Editing an antibody Fv against an Ig-like domain-containing protein from Epibacterium ulvae

Target sequence: MKKLFLATVLVISSVAAAQSETYRCKFHDPGRYNTIPKEVLVKVAPNNAGAEVVDPILLSERQAPKAARFVDNNSKLLRVRWRVDGATFRGGAKSDMDFSMVYRKARNRASITLTIANFDNTDSGTGHCVLE

Starting Fv: VH: QVQLTESGPGLVAPSQSLSITCTVSGFSLTDYSVHWVRQPPGKGLEWLVVIRYTGGTNYNSALKSRLSISKDNSKSQVFLKMNSLQTDDTAMYYCARKDLTLYWGQGTTLTVSS VL: DIELTQSPATLSVTPGDSVSLSCRASQSVSFELHWYQQKSHESPRLLIKYAKVLESGIPSRFSGSGSGTDFTLSINSVETEDFGMYFCQQQDELPLTFGGGTKLEIK

Predicted structure:
């Protein structure tokens, strides 16, 4: 009964966009380590069924478009996470780059964070998106 | 199978109005934006207008005073209207679905001639 | 509006030749540059998306490179079916704009 009641509430709150949506997000701050991409395209399938991402790093690594590892798109926000597998760094070293982006639709404010698998450091930036 | 088919009058006199219909299948107009692009004979492509799945629009500023776009989601149709036609409006007119890139219709020819 | 300048206007080649077509943007379009082929009386056919990504069903002899303002379409070993017009297109901002085209013709 308690689980069914919570599932009913979640079903109501998860009535999200039924259409495919594409967001163009631009970030003007390259981040502390100059790793934040200037632009990211996010295509979200209907009903949060999945997302694809295009960014300059994915293109350079020949991984675009990339399936997102996580997407949550609703009337208030878009959250998406994606990985660049084995990205090439200076000196030929390879490491995974894990990106997480949150777009707050009412304020037109996006934030993006990066974690690199072989480093304790993170990078971040802010920007805005246009719904295509 | 995604398909866009343009239909229009073919031949129109100067100063008259154009009305072209884009009929779509294989996708819903509630899910995708549709663009109009024209190409004069032997010339390049010129973007005209977009209507988004929400109904929002953006117009080519040079043509905005003469263009209007609307749609009927239930009929799977997008309508382009252009007023005050002149001979240099003679072109192939395309509608195109925008996903990440454009998916083009076959186009329809408009000739503006006396 | 973002102007796209294509060069050369015409390329006359023999089948088997390799060619490069140039597209230059008046301001950065990031990676949002696409290449189309257009045959007489046909709608444009997408070849390369996002400057570098080969569209499904397009032969691997086509490739794209560049970012920002300078872009190149390359055809390795031109085949007879490749003759026609080639356009670049940007979608970084509205209005969408197109290059003037490069005609690839048989020598």
């Amino acid at each position: 009964m308690k689980k069914l009641f919570l599932a009913t509430v979640l079903v109501i709150s998860s009535v999200a966009a039924a259409q495919s949506e594409t967001y163009r997000c631009k970030f003007h701050d390259p981040g502390r380590y100059n790793t934040i991409p200037k632009e990211v395209l996010v295509k979200v399938a209907p009903n949060n069924a999945g997302a694809e991402v295009v960014d300059p790093i994915l293109l350079s690594e020949r991984q675009a478009p990339k399936a997102a590892r996580f997407v949550d798109n609703n009337s208030k926000l878009l959250r998406v996470r994606w990985r660049v597998d084995g990205a090439t760094f200076r000196g030929g070293a390879k490491s995974d780059m894990d990106f997480s982006m949150v777009y707050r639709k009412a304020r037109n404010r996006a934030s993006i964070t990066l974690t690199i698998a072989n480093f304790d450091n993170t990078d971040s930036g802010t920007g805005h998106c246009v719904l295509e | 199978q995604v398909q866009l088919t343009e239909s229009g009058p073919g031949l129109v006199a100067p100063s008259q109005s154009l009305s072209i219909t884009c009929t779509v299948s294989g996708f819903s107009l509630t899910d995708y934006s549709v663009h109009w692009v024209r190409q004069p004979p032997g010339k390049g492509l010129e973007w005209l207008v977009v209507i988004r799945y929400t109904g929002g629009t953006n117009y080519n500023s040079a043509l905005k005073s003469r263009l209007s776009i609307s749609k009927d989601n239930s009929k799977s149709q997008v309508f382009l209207k252009m007023n005050s036609l002149q001979t240099d409006d003679t072109a192939m007119y395309y509608c195109a679905r925008k996903d990440l890139t454009l998916y083009w219709g076959q186009g329809t020819t408009l000739t503006v001639s006396s | 509006d973002i102007e796209l300048t294509q060069s050369p206007a015409t390329l006359s080649v023999t089948p088997g030749d390799s060619v490069s077509l140039s597209c230059r943007a008046s301001q950065s379009v990031s990676f949002e540059l696409h290449w189309y082929q257009q045959k007489s009386h046909e709608s444009p056919r997408l070849l390369i998306k996002y400057a570098k990504v080969l569209e499904s069903g397009i032969p691997s002899r086509f490739s794209g490179s560049g970012s920002g303002t300078d872009f190149t379409l390359s055809i390795n070993s031109v085949e007879t079916e490749d003759f026609g017009m080639y356009f670049c297109q940007q979608q970084d901002e509205l209005p969408l704009t197109f290059g003037g085209g490069t005609k690839l013709e048989i020598k």

The site centers on target strands carrying R24, E39, L41, K43 and V54, bordered by helical P56 and L59 and by loops around Q19 and E132. Antibody residues are prefixed H: or L: and numbered sequentially along the heavy or light chain; target residues have no prefix. All structures and binding outcomes are computed by a model, not measured. Each step edits the reference, the best design so far.

Step 1 makes H:D31→S and L:F31→Y, and is computed to be unfavorable. H:D31, in CDR-H1, only grazes A18, Q19 and S20, whereas L:F31, in CDR-L1, lies against E39, L41, V54, D55, P56 and L59. An added hydroxyl may suit that partly nonpolar patch poorly. The variant cannot be placed reliably, so its contacts are unknown.

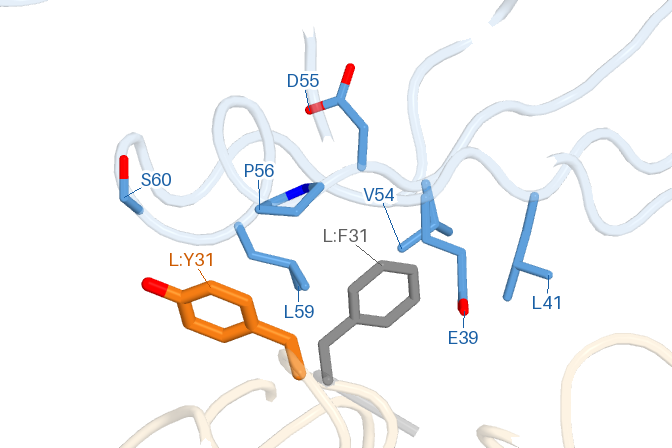
L:F31→Y beside E39, L41, V54, P56 and L59, with the old side chain gray, the new one orange and target residues blue. Each close-up shows one of several predicted models, with close polar atoms joined by dashes; the text counts only contacts that most of the models share.

Step 2, H:Y32→I with L:E32→Y, is disfavored by the calculation. In the reference, H:Y32 rests on S20, and L:E32 forms a salt bridge with R24 while touching L41 and the like-charged E39. Tyrosine would remove that repulsion but also the bridge, perhaps a poor trade. No dependable pose emerges.

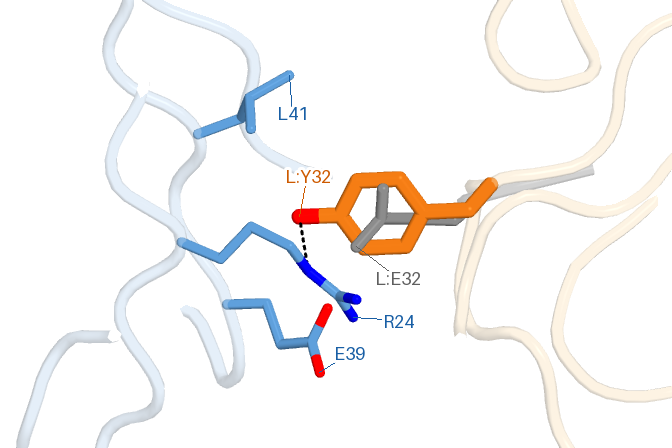
L:E32→Y with R24, E39 and L41.

Step 3 combines L:F31→Y and L:Y50→Q and is predicted to bind more weakly. L:Y50, in CDR-L2, shares L41, V54 and L59 with L:F31. Both edits bring more polarity to this hydrophobic surface, a plausible cost, though the new arrangement is uncertain.

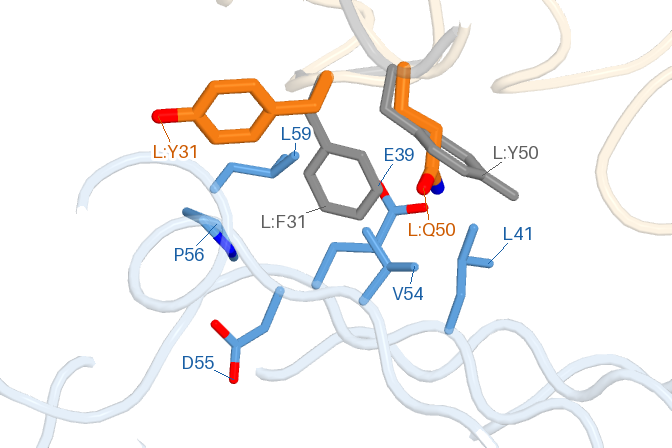
L:F31→Y and L:Y50→Q laid onto the reference pose, near L41, V54 and L59.

In step 4, H:R52→W and L:E32→A are predicted to be deleterious. H:R52, in CDR-H2, only skims L131 and E132, and tryptophan replaces its charge with a bulky ring. Alanine at L:32 cannot pair with R24 and offers L41 less surface. Either edit could matter, and the binding mode is unresolved.

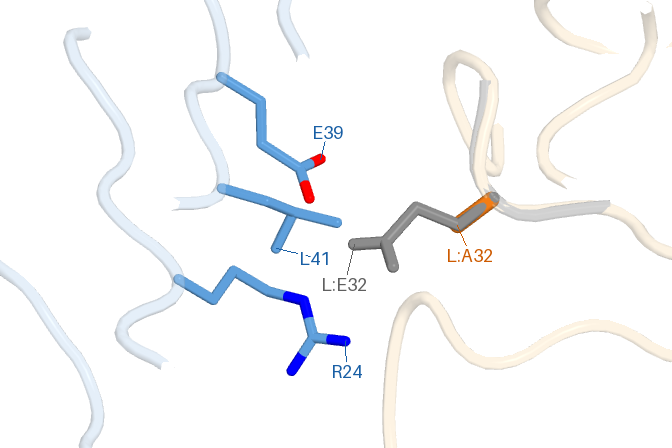
L:E32→A superimposed on the reference pose, with R24, E39 and L41.

Step 5 introduces H:K98→F and L:V53→A, which the calculation disfavors. H:K98, in CDR-H3, bridges to E132 despite sitting near the positive R24, while L:V53 in CDR-L2 just brushes L59 and A64. Losing the lysine's ion pair seems the likelier cost, but there is no trustworthy pose to confirm it.

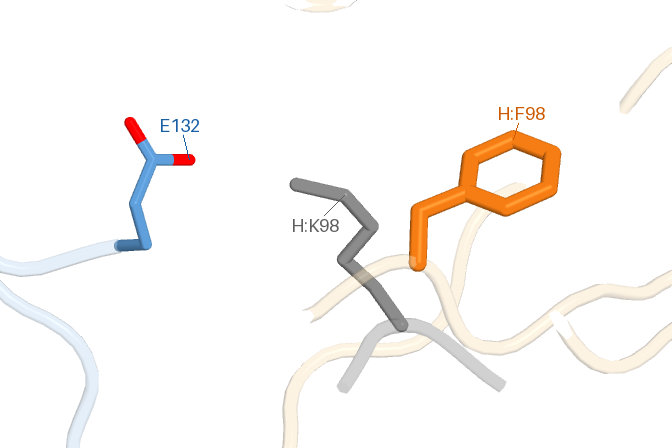
H:K98→F laid onto the reference pose, beside E132.

Step 6, H:D99→S plus L:E32→K, is computed to be unfavorable. H:D99, in CDR-H3, lies against K43 and forms a salt bridge that serine cannot keep. Lysine at L:32 might attract E39, but would face R24 with a like charge. With both original bridges removed, the model settles on no clear placement.

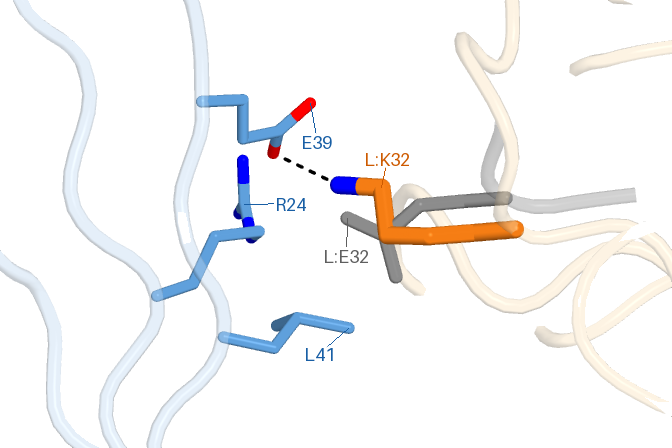
L:E32→K among R24, E39 and L41.

Step 7 edits CDR-L3 with L:Q91→Y and L:D92→W, and weaker binding is predicted. L:Q91 hydrogen-bonds to R24 through its backbone, and L:D92 pairs with K26 while lying near E39. Two large rings remove the acid and may crowd this charged area, although their positions remain uncertain.

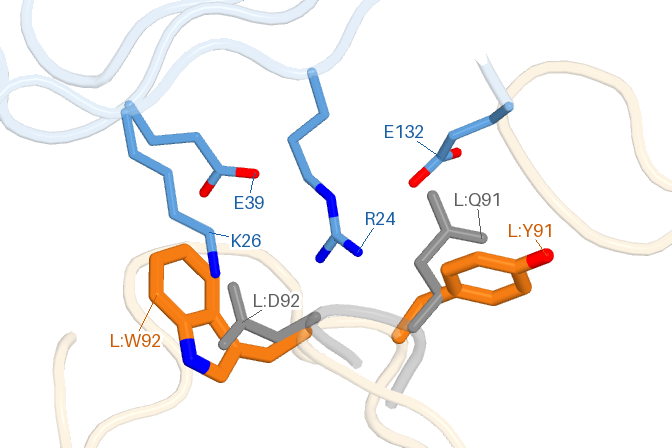
L:Q91→Y and L:D92→W with R24, K26, E39 and E132.

For step 8, L:Y50→R and L:V53→L, the prediction is deleterious. Arginine puts a charge where tyrosine covers L41, V54 and L59, and leucine enlarges a side chain at the rim. The charge looks ill matched to these nonpolar partners, but the variant docks too ambiguously to tell.

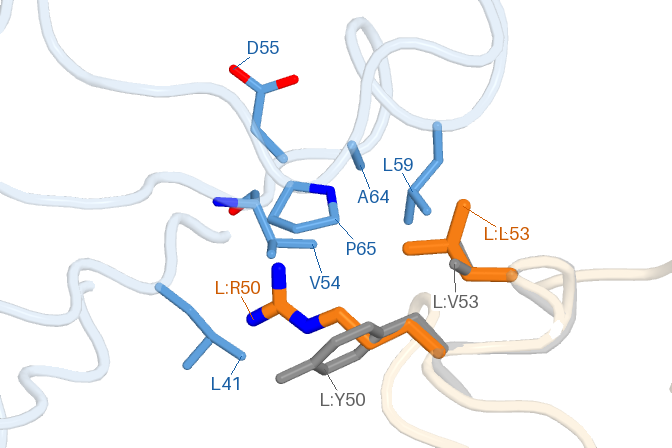
L:Y50→R and L:V53→L overlaid on the reference pose, near L41, V54, L59 and A64.

Step 9 pairs H:R52→V with L:D92→W and is disfavored by the calculation. Valine likely falls short of L131 and E132, and tryptophan again gives up the bridge to K26. No reliable pose results. The shared edit with step 7 casts suspicion on the tryptophan without isolating it.

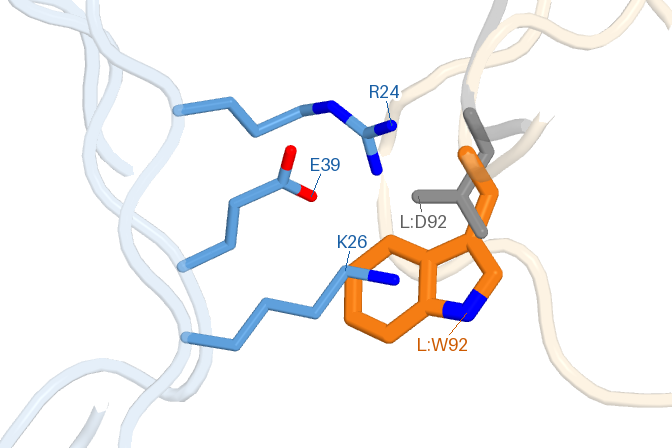
L:D92→W with R24, K26 and E39.

Step 10, L:E32→L and L:Y50→L, is predicted to bind more weakly. Leucine could in principle suit L41, which both original residues touch. However, it supplies neither a charge for R24 nor a broad ring across V54 and L59, so hydrophobicity alone may not suffice. The new contacts are undetermined.

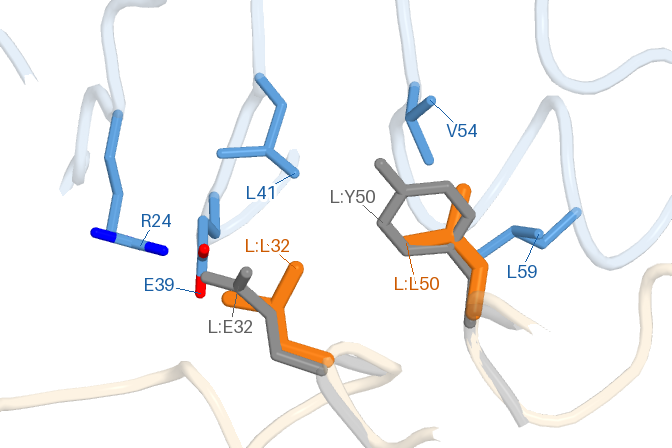
L:E32→L and L:Y50→L laid onto the reference pose, with R24, E39, L41, V54 and L59.

In step 11, H:L100→M and L:Y50→I are computed to be unfavorable. H:L100, in CDR-H3, leans on K43, and methionine is a fairly mild substitute. Isoleucine removes the ring over L41, V54 and L59. The pose is uncertain, but losses with glutamine, arginine, leucine and isoleucine at L:50 hint that the ring's shape matters.

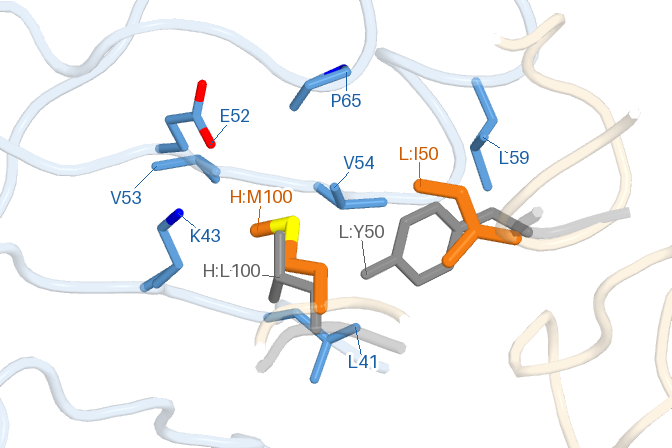
H:L100→M and L:Y50→I near L41, K43, V54, L59 and P65.

Step 12 makes L:F31→L and L:D92→Y, a pair predicted to be deleterious. Leucine probably covers less of the patch around V54, P56 and L59 than phenylalanine, and tyrosine cannot form the salt bridge with K26. The model finds no convincing arrangement.

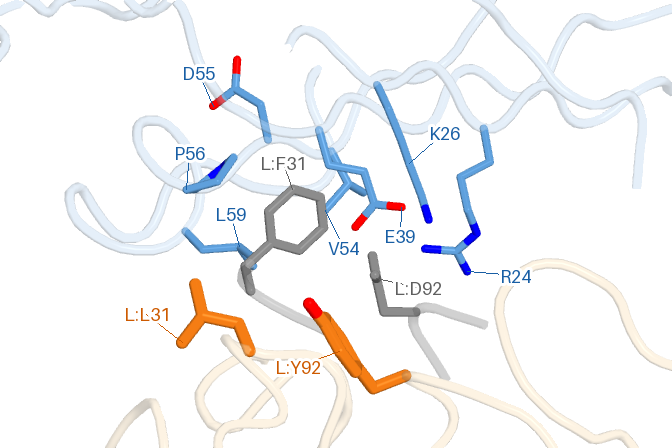
L:F31→L and L:D92→Y with R24, K26, E39, V54, P56 and L59.

Step 13, H:D99→V with L:Q91→M, is disfavored by the calculation. Like serine earlier, valine leaves K43 without its acidic partner. Methionine could in principle keep the backbone bond from L:91 to R24, though an unresolved pose leaves that open. The starting Fv remains the reference.

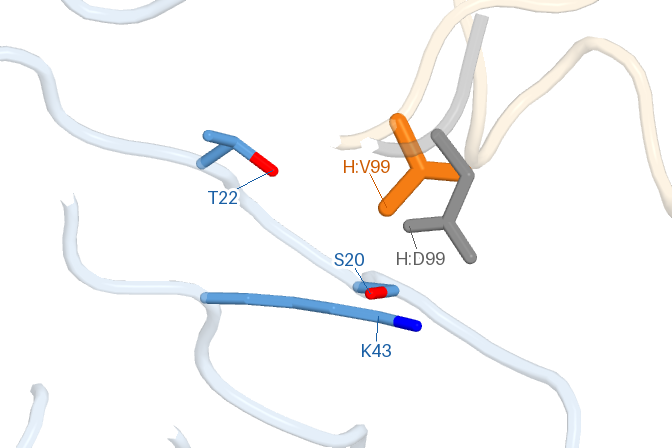
H:D99→V with S20, T22 and K43.

Step 14 makes H:Y53→T and H:T54→S in CDR-H2 and is predicted to bind much more tightly. H:Y53 touches Q19 and E21 and hydrogen-bonds to E21, while H:T54 has no lasting contact. After the edits, H:T53 rests against Q19 and bonds to the backbone of S20, and the backbones of both H:T53 and H:S54 bond to Q19. H:D31 also gains a backbone bond to S20, although L:E32 now lies near the like-charged E132. Smaller side chains plausibly let the two loops approach closely enough for main-chain bonding. Neither edit can be credited alone, and both enter the new reference.

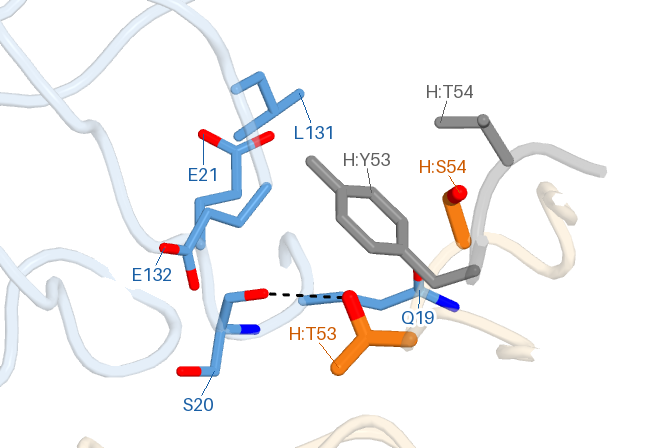
H:Y53→T and H:T54→S with Q19, S20, E21, L131 and E132.

Step 15, H:N58→Y and L:V53→A, is predicted to be about neutral. Neither asparagine nor tyrosine at H:58, in CDR-H2, engages the target steadily, and alanine grazes L59 much as valine does. H:K98 is no longer close to R24, with no evident net benefit. The reference is unchanged.

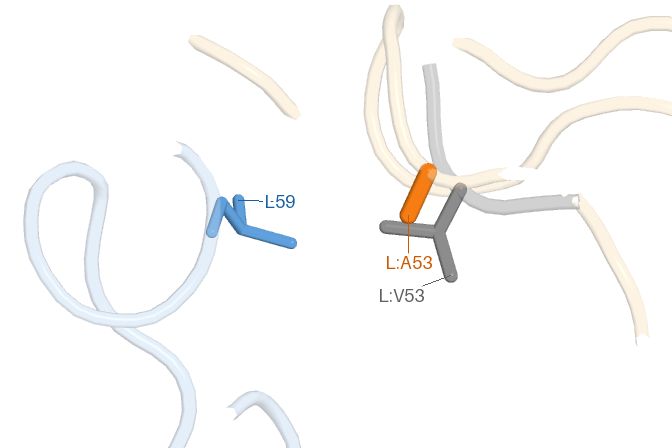
L:V53→A beside L59.

Step 16 combines L:V53→A and L:L96→Y and is computed to be favorable. L:A53 only brushes L59 and now A64, and L:96 in CDR-L3 has no persistent target contact before or after. Elsewhere, H:Y32 gains packing against S20 and P46, the H:D31 bond to S20 becomes backbone-to-backbone, and H:R52 loses its packing and hydrogen bond with E132. The edited residues' own contacts do not explain the gain. Comparison with step 15 hints at an indirect effect of L:Y96, but it is never tried alone. Both edits are carried into the reference.

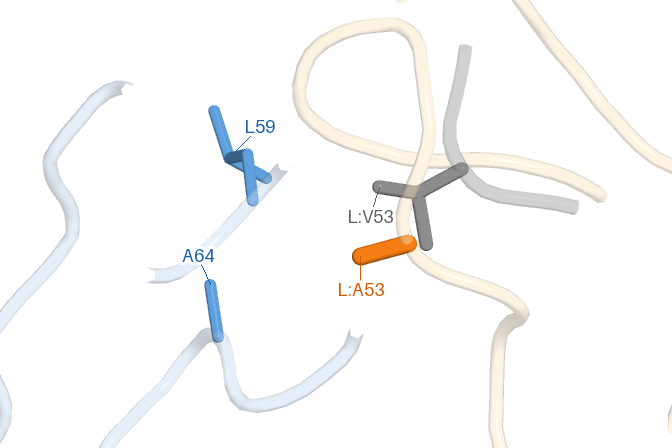
L:V53→A with L59 and A64.

Step 17, H:K98→P and L:F31→V, is predicted to be strongly deleterious. Proline removes the salt bridge to E132 and constrains the CDR-H3 backbone, while valine is probably too small to span the patch from L41 to L59. No credible pose separates these effects, and neither edit is kept.

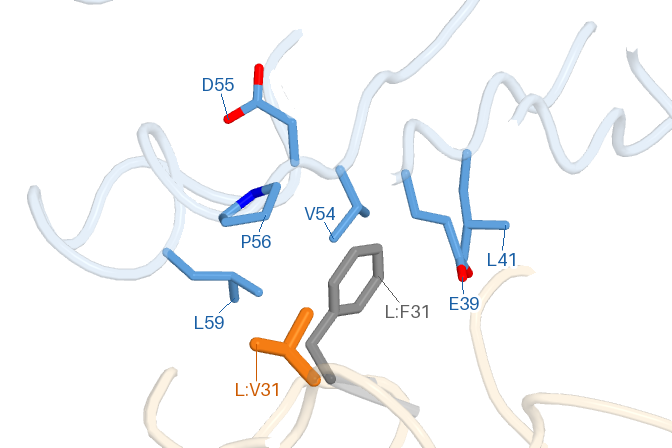
L:F31→V laid onto the reference pose, with E39, L41, V54, D55, P56 and L59.

The best design overall comes from step 16 and carries H:Y53→T, H:T54→S, L:V53→A and L:L96→Y. It is predicted to bind much more tightly than the start, with moderate confidence in the modelled interface.

Final Fv: VH: QVQLTESGPGLVAPSQSLSITCTVSGFSLTDYSVHWVRQPPGKGLEWLVVIRTSGGTNYNSALKSRLSISKDNSKSQVFLKMNSLQTDDTAMYYCARKDLTLYWGQGTTLTVSS VL: DIELTQSPATLSVTPGDSVSLSCRASQSVSFELHWYQQKSHESPRLLIKYAKALESGIPSRFSGSGSGTDFTLSINSVETEDFGMYFCQQQDELPYTFGGGTKLEIK

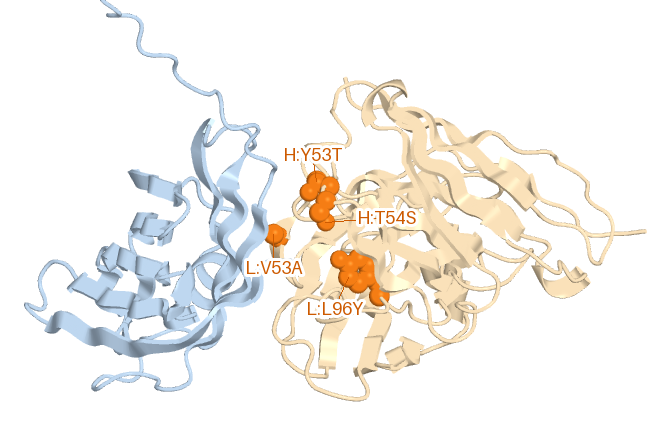
The whole final complex, with the target pale blue, the Fv pale orange and side chains that differ from the start as orange spheres.

For this target, the predictions favor aromatic cover for L41, V54 and L59, supplied by phenylalanine at L:31 and tyrosine at L:50. Around that patch they favor complementary charges: L:E32 for R24, H:D99 for K43 and H:K98 for E132, with H:L100 lying against K43 and P65. In the final model, L:Q91 and L:D92 hold R24 through their backbones, and L:S30 hydrogen-bonds to E39. Near Q19 and S20, the preference is for small hydroxyl-bearing residues at H:53 and H:54, supported by H:D31 and H:Y32. Alanine at L:53 with tyrosine at L:96 is also favored, for unclear reasons.

The calculations argue against replacing the two light-chain rings, even with aliphatic residues, against removing or reversing the salt-bridging charges, and against large aromatics at L:92. Because every step changes a pair of residues, these preferences are inferences from combinations rather than isolated effects.